The binder covers a surface of strand, loops and helices, rich in charged side chains, on large ribosomal subunit protein uL13 from the Parcubacteria group. All structures and binding changes described here come from computational prediction, and none is measured in the laboratory.

Target sequence: MQRSLVVETHTFDASREPLGRLATKVAVLLMGKHRPSFQRHQKQPVRVVVTRSDAVMLTGRKEQQKMYRRHSGYVGHLKEFTADWMREHDSRVMIREAVSGMLPKNRLRKQLMKQLEIHKGDAK

Starting antibody Fv: VH: QVQLVQSGAEVKKPGASVKVSCKASGYTFLLSDMHWVRQAPGQGLEWMGEIDPLREITNYNEKFNTRVTMTRDTSTSTVYMELSSLRSEDTAVYYCVLVPTETSTPPEDYWGQGTTVTVSS VL: DIQLTQSPSFLSASVGDRVTITCSASTSLKYLEWYQQKPGKAPKLLIYTTDRLASGVPSRFSGSGSGTEFTLTISSLQPEDFATYYCHQKFSRTKTFGQGTKLEIK

Folding the sequences together gives this model.
Amino acid sequence: MQRSLVVETHTFDASREPLGRLATKVAVLLMGKHRPSFQRHQKQPVRVVVTRSDAVMLTGRKEQQKMYRRHSGYVGHLKEFTADWMREHDSRVMIREAVSGMLPKNRLRKQLMKQLEIHKGDAK
Amino acid sequence: QVQLVQSGAEVKKPGASVKVSCKASGYTFLLSDMHWVRQAPGQGLEWMGEIDPLREITNYNEKFNTRVTMTRDTSTSTVYMELSSLRSEDTAVYYCVLVPTETSTPPEDYWGQGTTVTVSS
Amino acid sequence: DIQLTQSPSFLSASVGDRVTITCSASTSLKYLEWYQQKPGKAPKLLIYTTDRLASGVPSRFSGSGSGTEFTLTISSLQPEDFATYYCHQKFSRTKTFGQGTKLEIK
Repeated sequence: MQRSLVVETHTFDASREPLGRLATKVAVLLMGKHRPSFQRHQKQPVRVVVTRSDAVMLTGRKEQQKMYRRHSGYVGHLKEFTADWMREHDSRVMIREAVSGMLPKNRLRKQLMKQLEIHKGDAK
Repeated sequence: QVQLVQSGAEVKKPGASVKVSCKASGYTFLLSDMHWVRQAPGQGLEWMGEIDPLREITNYNEKFNTRVTMTRDTSTSTVYMELSSLRSEDTAVYYCVLVPTETSTPPEDYWGQGTTVTVSS
Repeated sequence: DIQLTQSPSFLSASVGDRVTITCSASTSLKYLEWYQQKPGKAPKLLIYTTDRLASGVPSRFSGSGSGTEFTLTISSLQPEDFATYYCHQKFSRTKTFGQGTKLEIK
């Protein structure tokens, strides 16, 4: 018997709401918590697309205070980047990290993140 | 396709409460942000607050924080705004605004037709 | 709360004119929105993220600015453009509108 798969797709515009709120909605959808068939250990057939990551914004003081950290590969060397710098150079990462941080740290987290698609501009 | 239909006009006495409804259709209710904005006669727009219908989490303008309550009913795709201890300064048109979480390109938000609330002695 | 101050509050112009409305914010903003409201109607989104046109908005509208200063420009005013225009910010917890600019026909 051939399996039927229906993928539930949700698309968001990052310019319309603060990153924290956007990330919460995306995480709930990726986990499938909105579905009656939700089970904590099962990946749901949900795809989430976020567009306009170049227009993502943080609420209020977080625009000045949020720092993104990278290791340079050197022992004890840590680079920090402002939200403005990340938006200009790596805006998809801003969204990806926010969503990832709201997912439970379990064995499905990496698989759920593969269901998230992020674009700097409008989706094509 | 997306429609917001608000409850009808209301006349209230000072000190009373008013509860305005806003029924949404043509969009996934739980995935949108719902806002309330009012406009007194001849005046500008004033943001009152918002509700996340997915989690029923609210964020109120501090000016109204002690007097406003926003709720939703997921079974009817309806949000409510209740304003208590009414004063004559609360006379205004009250709009609900649906901010869709799904994109169109370019983006669009949807406004209800407005509900006139008149507070007079 | 972030205060938005529009200039001018009132503007009289003729069809075909180039019109510019400014919005000053009390603190630096990443992005700004513009709304149009005609008498007896609900507001309509014109510009989002400072300089992008919303759905169905004619190309004669444009937005620009950064930091604390933003502008809305109508390159060739049409009869249907006579309305009140509001700037709007969603940067802070409390969202705010400018006081409005009423654009009337001369």

Numbering is sequential along each chain. Binder residues carry the prefix VH or VL, and unprefixed residues belong to the target. Initially, VH CDR-H1 and CDR-H2 face the helix bearing R21, K25 and L29, CDR-H3 runs along the H10 to D13 strand, and VL covers the loops from R52 to G60. Both chains contact R16. Each trial is compared with the parent, the best design up to that point.

Trial 1 combines VH D52->S, VH T101->M and VL Y48->W. In CDR-H2, VH D52 grazes R21, while in CDR-H3, VH T101 rests against F12. Framework residue VL Y48 lightly touches D13, S15, R16 and R52. The substitutions are predicted to reduce affinity, and the parent stays. No reliable pose emerges, so the cause is uncertain, although removing an acid near R21 may contribute.

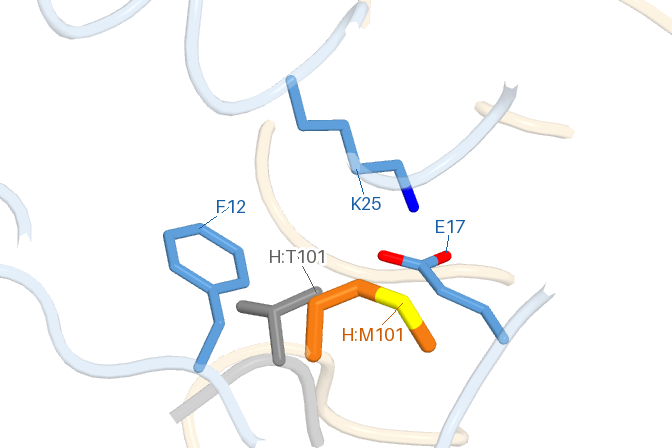
VH T101->M is shown near F12, E17 and K25, with the old side chain gray, the new one orange and target residues blue. In every panel, a dashed line is a polar contact in that particular model; the text counts only contacts that most of the models share.

Trial 2 introduces VH D33->E, VH T101->V, VH T103->E and VL E33->D. VH D33, in CDR-H1, forms salt bridges with R21 and K25 and lies near the like-charged E17. VH T101 contacts F12, VH T103 hydrogen-bonds backbone to backbone with T11, and VL E33, in CDR-L1, pairs with R16. This form of the binder is predicted to grip much less tightly and is discarded. Its placement is unresolved. Both acid swaps preserve charge but alter reach, which could disrupt the salt bridges.

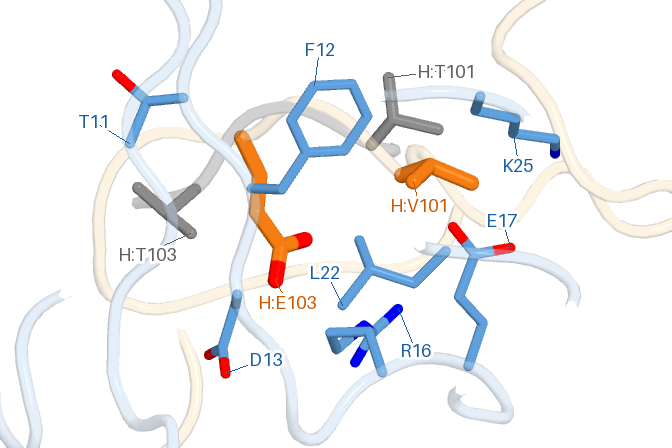
VH T101->V and VH T103->E are shown with T11, F12, D13, R16, E17, L22 and K25.

Trial 3 makes VH R55->A, VH T101->H, VH E102->S and VL R52->K. VH R55 brushes T24, VH T101 lies on F12, and VH E102 hydrogen-bonds to H10. VL R52, in CDR-L2, bridges to D122 while pressing against the target's like-charged R52. After these mutations, predicted affinity is about level with the parent, which is retained. VH H101 still meets F12, VH A55 skims T24 and V28, VH S102 grazes T11, and VL K52 has no stable partner. The pose shifts, breaking the VH D33 bridge to R21, the VH D109 bridge to R16 and the VH L31 contact with L29. New contacts, from VH L30 and VH L54 to H34 and from VH D52 to K25, may compensate.

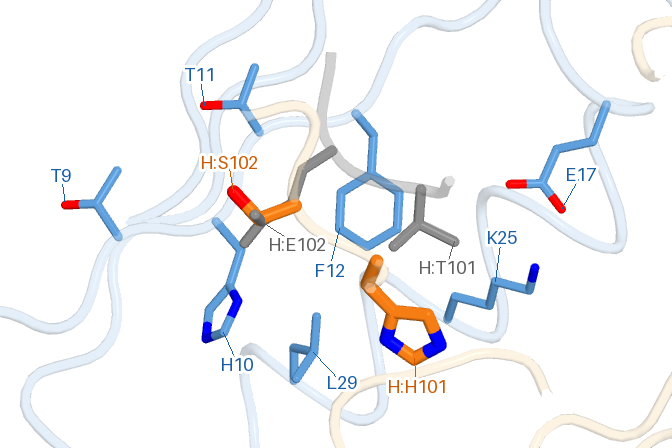
VH T101->H and VH E102->S are shown with T9, H10, T11, F12, E17, K25 and L29.

Trial 4 tests VH L31->F, VH P107->A and VL K30->R. VH L31 sits against L29 and VH P107 against R16. VL K30 touches E63 and forms a salt bridge with D84, close to R87. Predicted binding improves, and this variant becomes the parent. VH F31 and VH A107 keep their predecessors' partners, and VH L54 gains contact with K25. VL R30 retains the D84 bridge but now leans on R87 instead of E63. Arginines can stack despite their shared charge, which may help here, though no mutation is tested alone.

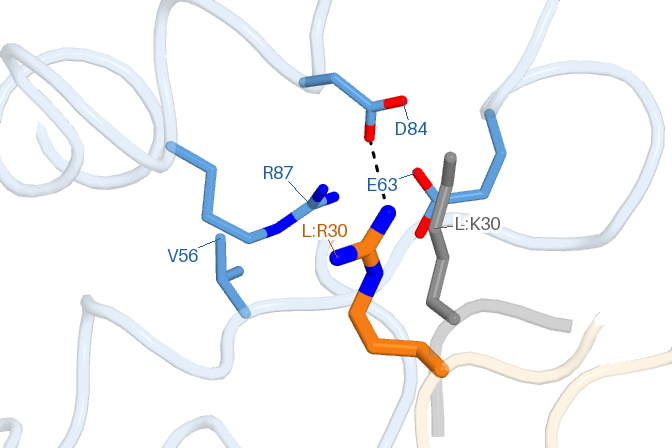
VL K30->R is shown with V56, E63, D84 and R87.

Trial 5 pairs VH T103->I with VL F91->R. VH T103 makes its backbone bond to T11, and VL F91, in CDR-L3, rests on G60 and E63. In this variant, predicted recognition of the target is poorer, so the parent stands. The complex cannot be modelled with confidence. Isoleucine can make the same backbone bond but lacks the hydroxyl, and either mutation could be responsible.

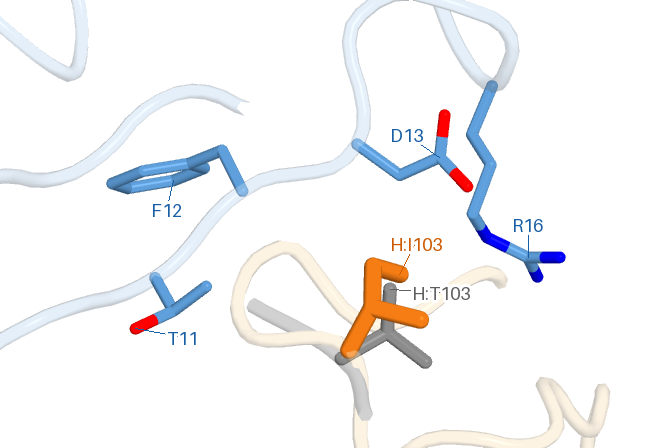
VH T103->I is shown with T11, F12, D13 and R16.

Trial 6 pairs VL R52->Q with VL F91->R. The old arginine contacts R52 and bridges to D122, and the phenylalanine lies against G60 and E63. As a result of these mutations, considerable affinity is predicted to be lost, and neither is kept. No dependable pose is found. Glutamine cannot form the D122 salt bridge, but that is an incomplete explanation, since trial 3 gives it up without an overall cost.

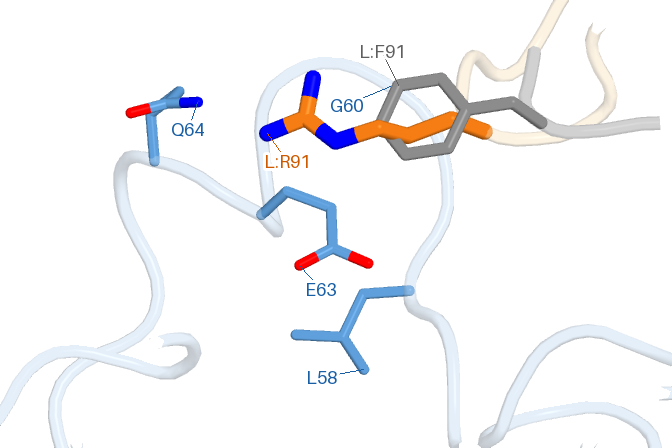
VL F91->R is shown with L58, G60, E63 and Q64.

Trial 7 introduces VH D52->N and VL R30->P. In the parent, VH D52 lies against R21, and VL R30 engages D84 and R87. The substitutions sharply reduce predicted affinity and are dropped. The binding geometry is uncertain, but both remove a charge that faces an opposite one, and proline may also distort CDR-L1.

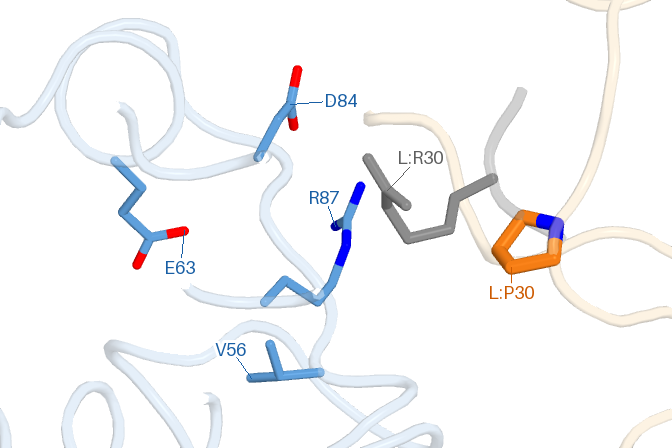
VL R30->P is shown with V56, E63, D84 and R87.

Trial 8 makes VH P100->D and VL R52->D. VH P100 only skims R16, whereas VL R52 contacts both R52 and D122. This form is expected to grip the target far less tightly, and the parent is unchanged. There is no trustworthy pose to inspect. An aspartate in VL might complement R52, but it could also repel D122.

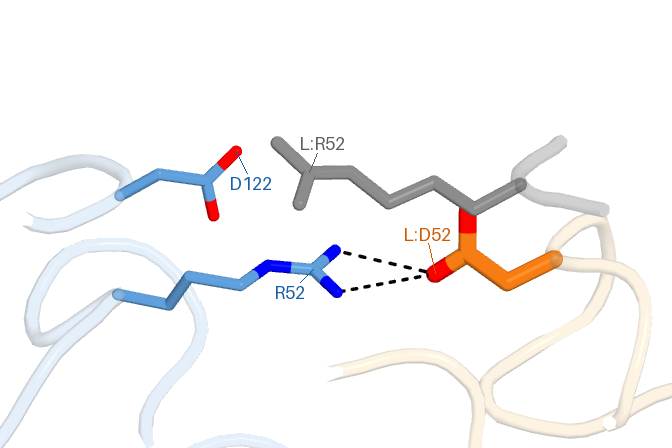
VL R52->D is shown with R52 and D122.

Trial 9 combines VL T49->W and VL K90->Y. VL T49, in CDR-L2, sits against S15, and VL K90, in CDR-L3, lies near the like-charged R16. After these mutations, the binder shows a large predicted loss relative to the parent, which remains. The variant has no well-defined placement. Any relief of repulsion may be outweighed by crowding from the aromatic rings.

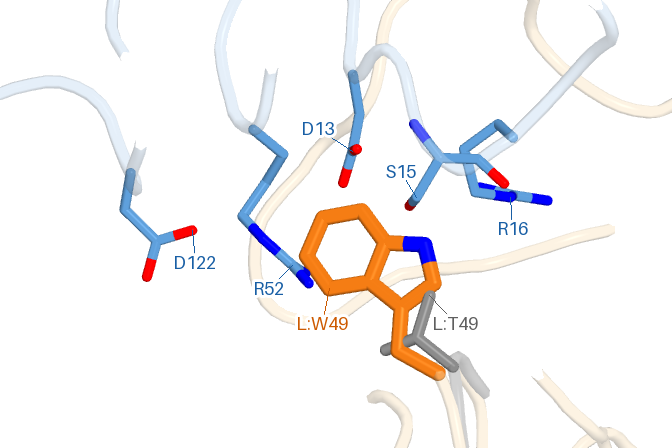
VL T49->W, with the variant laid onto the parent's pose, is shown with D13, S15, R16, R52 and D122.

Trial 10 tests VH E102->F, VL Y31->W and VL T49->Y. VH E102 hydrogen-bonds to H10 and lies against H10 and F12. VL Y31 contacts A55, and VL T49 contacts S15. Predicted binding suffers badly, and the set is rejected. The pose is again uncertain. Phenylalanine cannot supply the side-chain bond to H10, and this second loss with an aromatic replacing VL T49 suggests limited room near S15.

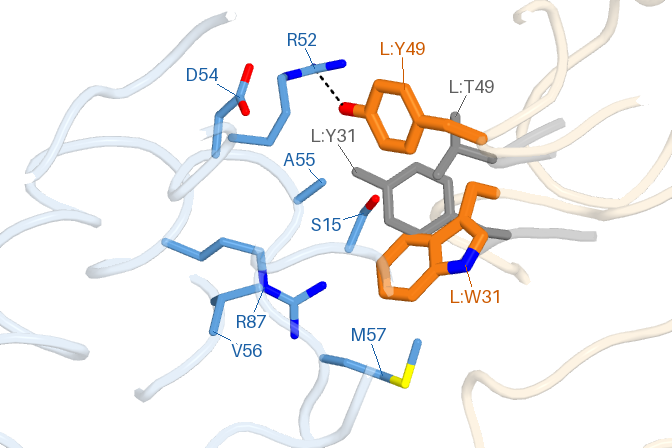
VL T49->Y and VL Y31->W are shown with S15, R52, D54, A55, V56, M57 and R87.

Trial 11 introduces VH F31->I, VH P100->Q, VH P106->K and VL R52->H. VH F31 touches L29, VH P100 grazes R16, and VH P106 has no persistent partner. VL R52 sits at R52 and D122. In this variant, predicted recognition is better, and it becomes the parent. VH I31 spans K25, V28 and L29, VH Q100 makes a backbone hydrogen bond to R16, and VH K106 remains unengaged. VL H52 keeps contact with R52 without the D122 bridge. Elsewhere, VH T101 meets R16, VH S104 and VL Y31 bond to the backbones of T11 and A55 respectively, and VH L54 leaves K25. Removing the prolines may let CDR-H3 settle, while a largely neutral histidine may ease repulsion from R52.

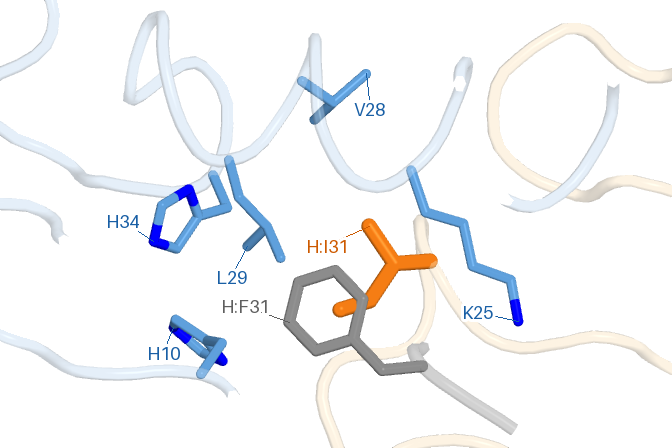
VH F31->I is shown with H10, K25, V28, L29 and H34.

Trial 12 makes VH V99->T, VH D109->E and VL F91->Y. VH V99 brushes R16, VH D109 forms a salt bridge with it, and VL F91 bonds backbone to backbone with G60. As a result, predicted affinity is lost, and the parent is kept. VL Y91 adds hydrogen bonding to G60 and lies against G60 and E63, but VH T99 and VH E109 hold no stable contact. VL K90 also moves off R16, losing a bond to its backbone. The weakened network around R16 probably outweighs the gains at G60.

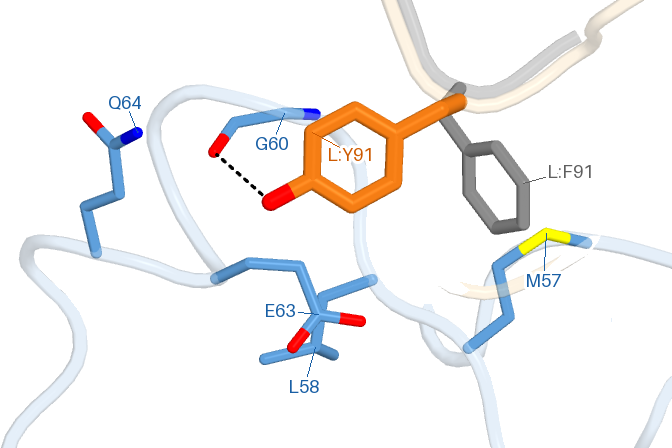
VL F91->Y is shown with M57, L58, G60, E63 and Q64.

Trial 13 pairs VH I31->F with VL R93->E. VH I31 covers K25, V28 and L29, while VL R93, in CDR-L3, has no regular partner. The substitutions enhance predicted affinity and are carried forward. VH F31 covers the same residues and adds a backbone hydrogen bond to K25. VH T101 gains a backbone bond with D13 and VH A107 meets R16, while the VH S104 and VL Y31 bonds and a VL Y48 contact with R16 disappear. VL E93 makes no steady contact, but its charge may suit this largely basic target. Since both directions of the VH 31 swap accompany gains, neither residue is shown to be superior.

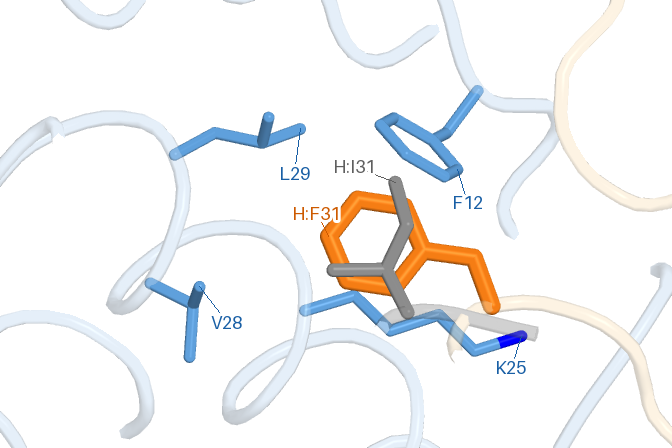
VH I31->F is shown with F12, K25, V28 and L29.

Trial 14 combines VL Y31->W and VL F91->R. VL Y31 rests on A55, and VL F91 contacts G60 and E63, with a backbone bond to G60. This form is predicted to grip more tightly and replaces the parent. VL W31 spreads over A55, V56, M57 and R87, and VL R91 keeps the G60 bond but no longer lies against E63. VL Y48 regains R16, and VL H52 hydrogen-bonds to R52. The broader indole surface plausibly helps. Both mutations appear in earlier losing sets, so those losses may reflect their companions or a different parent.

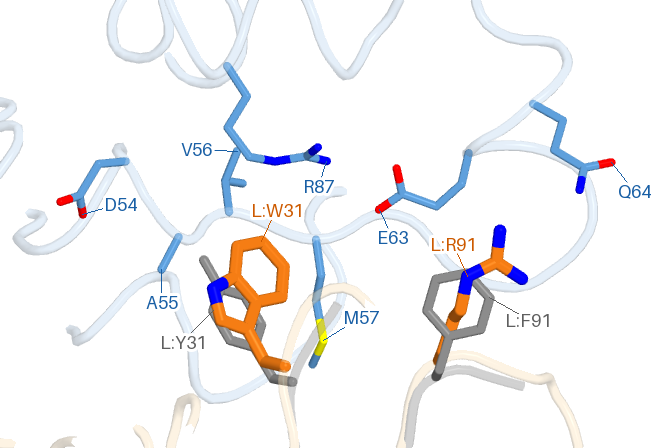
VL F91->R and VL Y31->W are shown with D54, A55, V56, M57, E63, Q64 and R87.

The trial 14 design is the best overall, with a confidently modelled interface and predicted binding far better than at the start. It carries VH L31->F, VH P100->Q, VH P106->K, VH P107->A, VL K30->R, VL Y31->W, VL R52->H, VL F91->R and VL R93->E.

Final sequence: VH: QVQLVQSGAEVKKPGASVKVSCKASGYTFLFSDMHWVRQAPGQGLEWMGEIDPLREITNYNEKFNTRVTMTRDTSTSTVYMELSSLRSEDTAVYYCVLVQTETSTKAEDYWGQGTTVTVSS VL: DIQLTQSPSFLSASVGDRVTITCSASTSLRWLEWYQQKPGKAPKLLIYTTDHLASGVPSRFSGSGSGTEFTLTISSLQPEDFATYYCHQKRSETKTFGQGTKLEIK

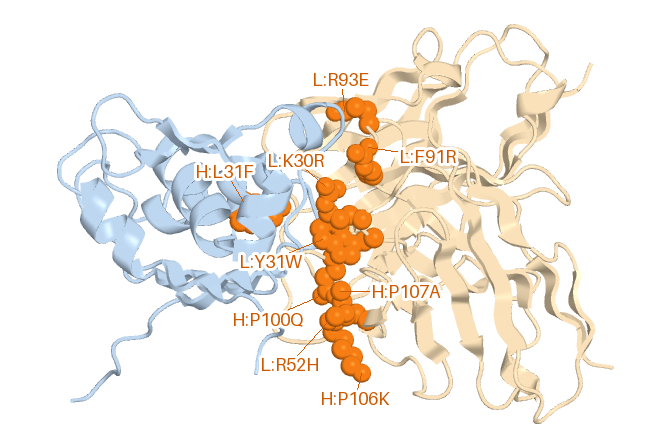
The final complex is shown with the target pale blue, the binder pale orange and side chains that differ from the start as orange spheres.

The predictions favor acids facing the target's basic residues: VH D109 and VL E33 at R16, VH E50 and VH D52 at R21, and VH D33 at K25. They also favor a hydrophobic VH 31 over V28 and L29, tryptophan at VL 31 over A55 to M57, arginine at VL 30 toward D84, and histidine at VL 52 between R52 and D122. CDR-H3 follows the strand through backbone bonds from VH T101 and VH T103, with VH E102 bonding to H10. VL 91 holds G60 through its backbone and accepts more than one side chain. Because mutations are tested in groups, the cautions are provisional: the predictions disfavor changing the length of salt-bridging acids, neutralizing VH D52, replacing VH T103, and placing aromatics at VL 49, proline at VL 30, or glutamine or aspartate at VL 52.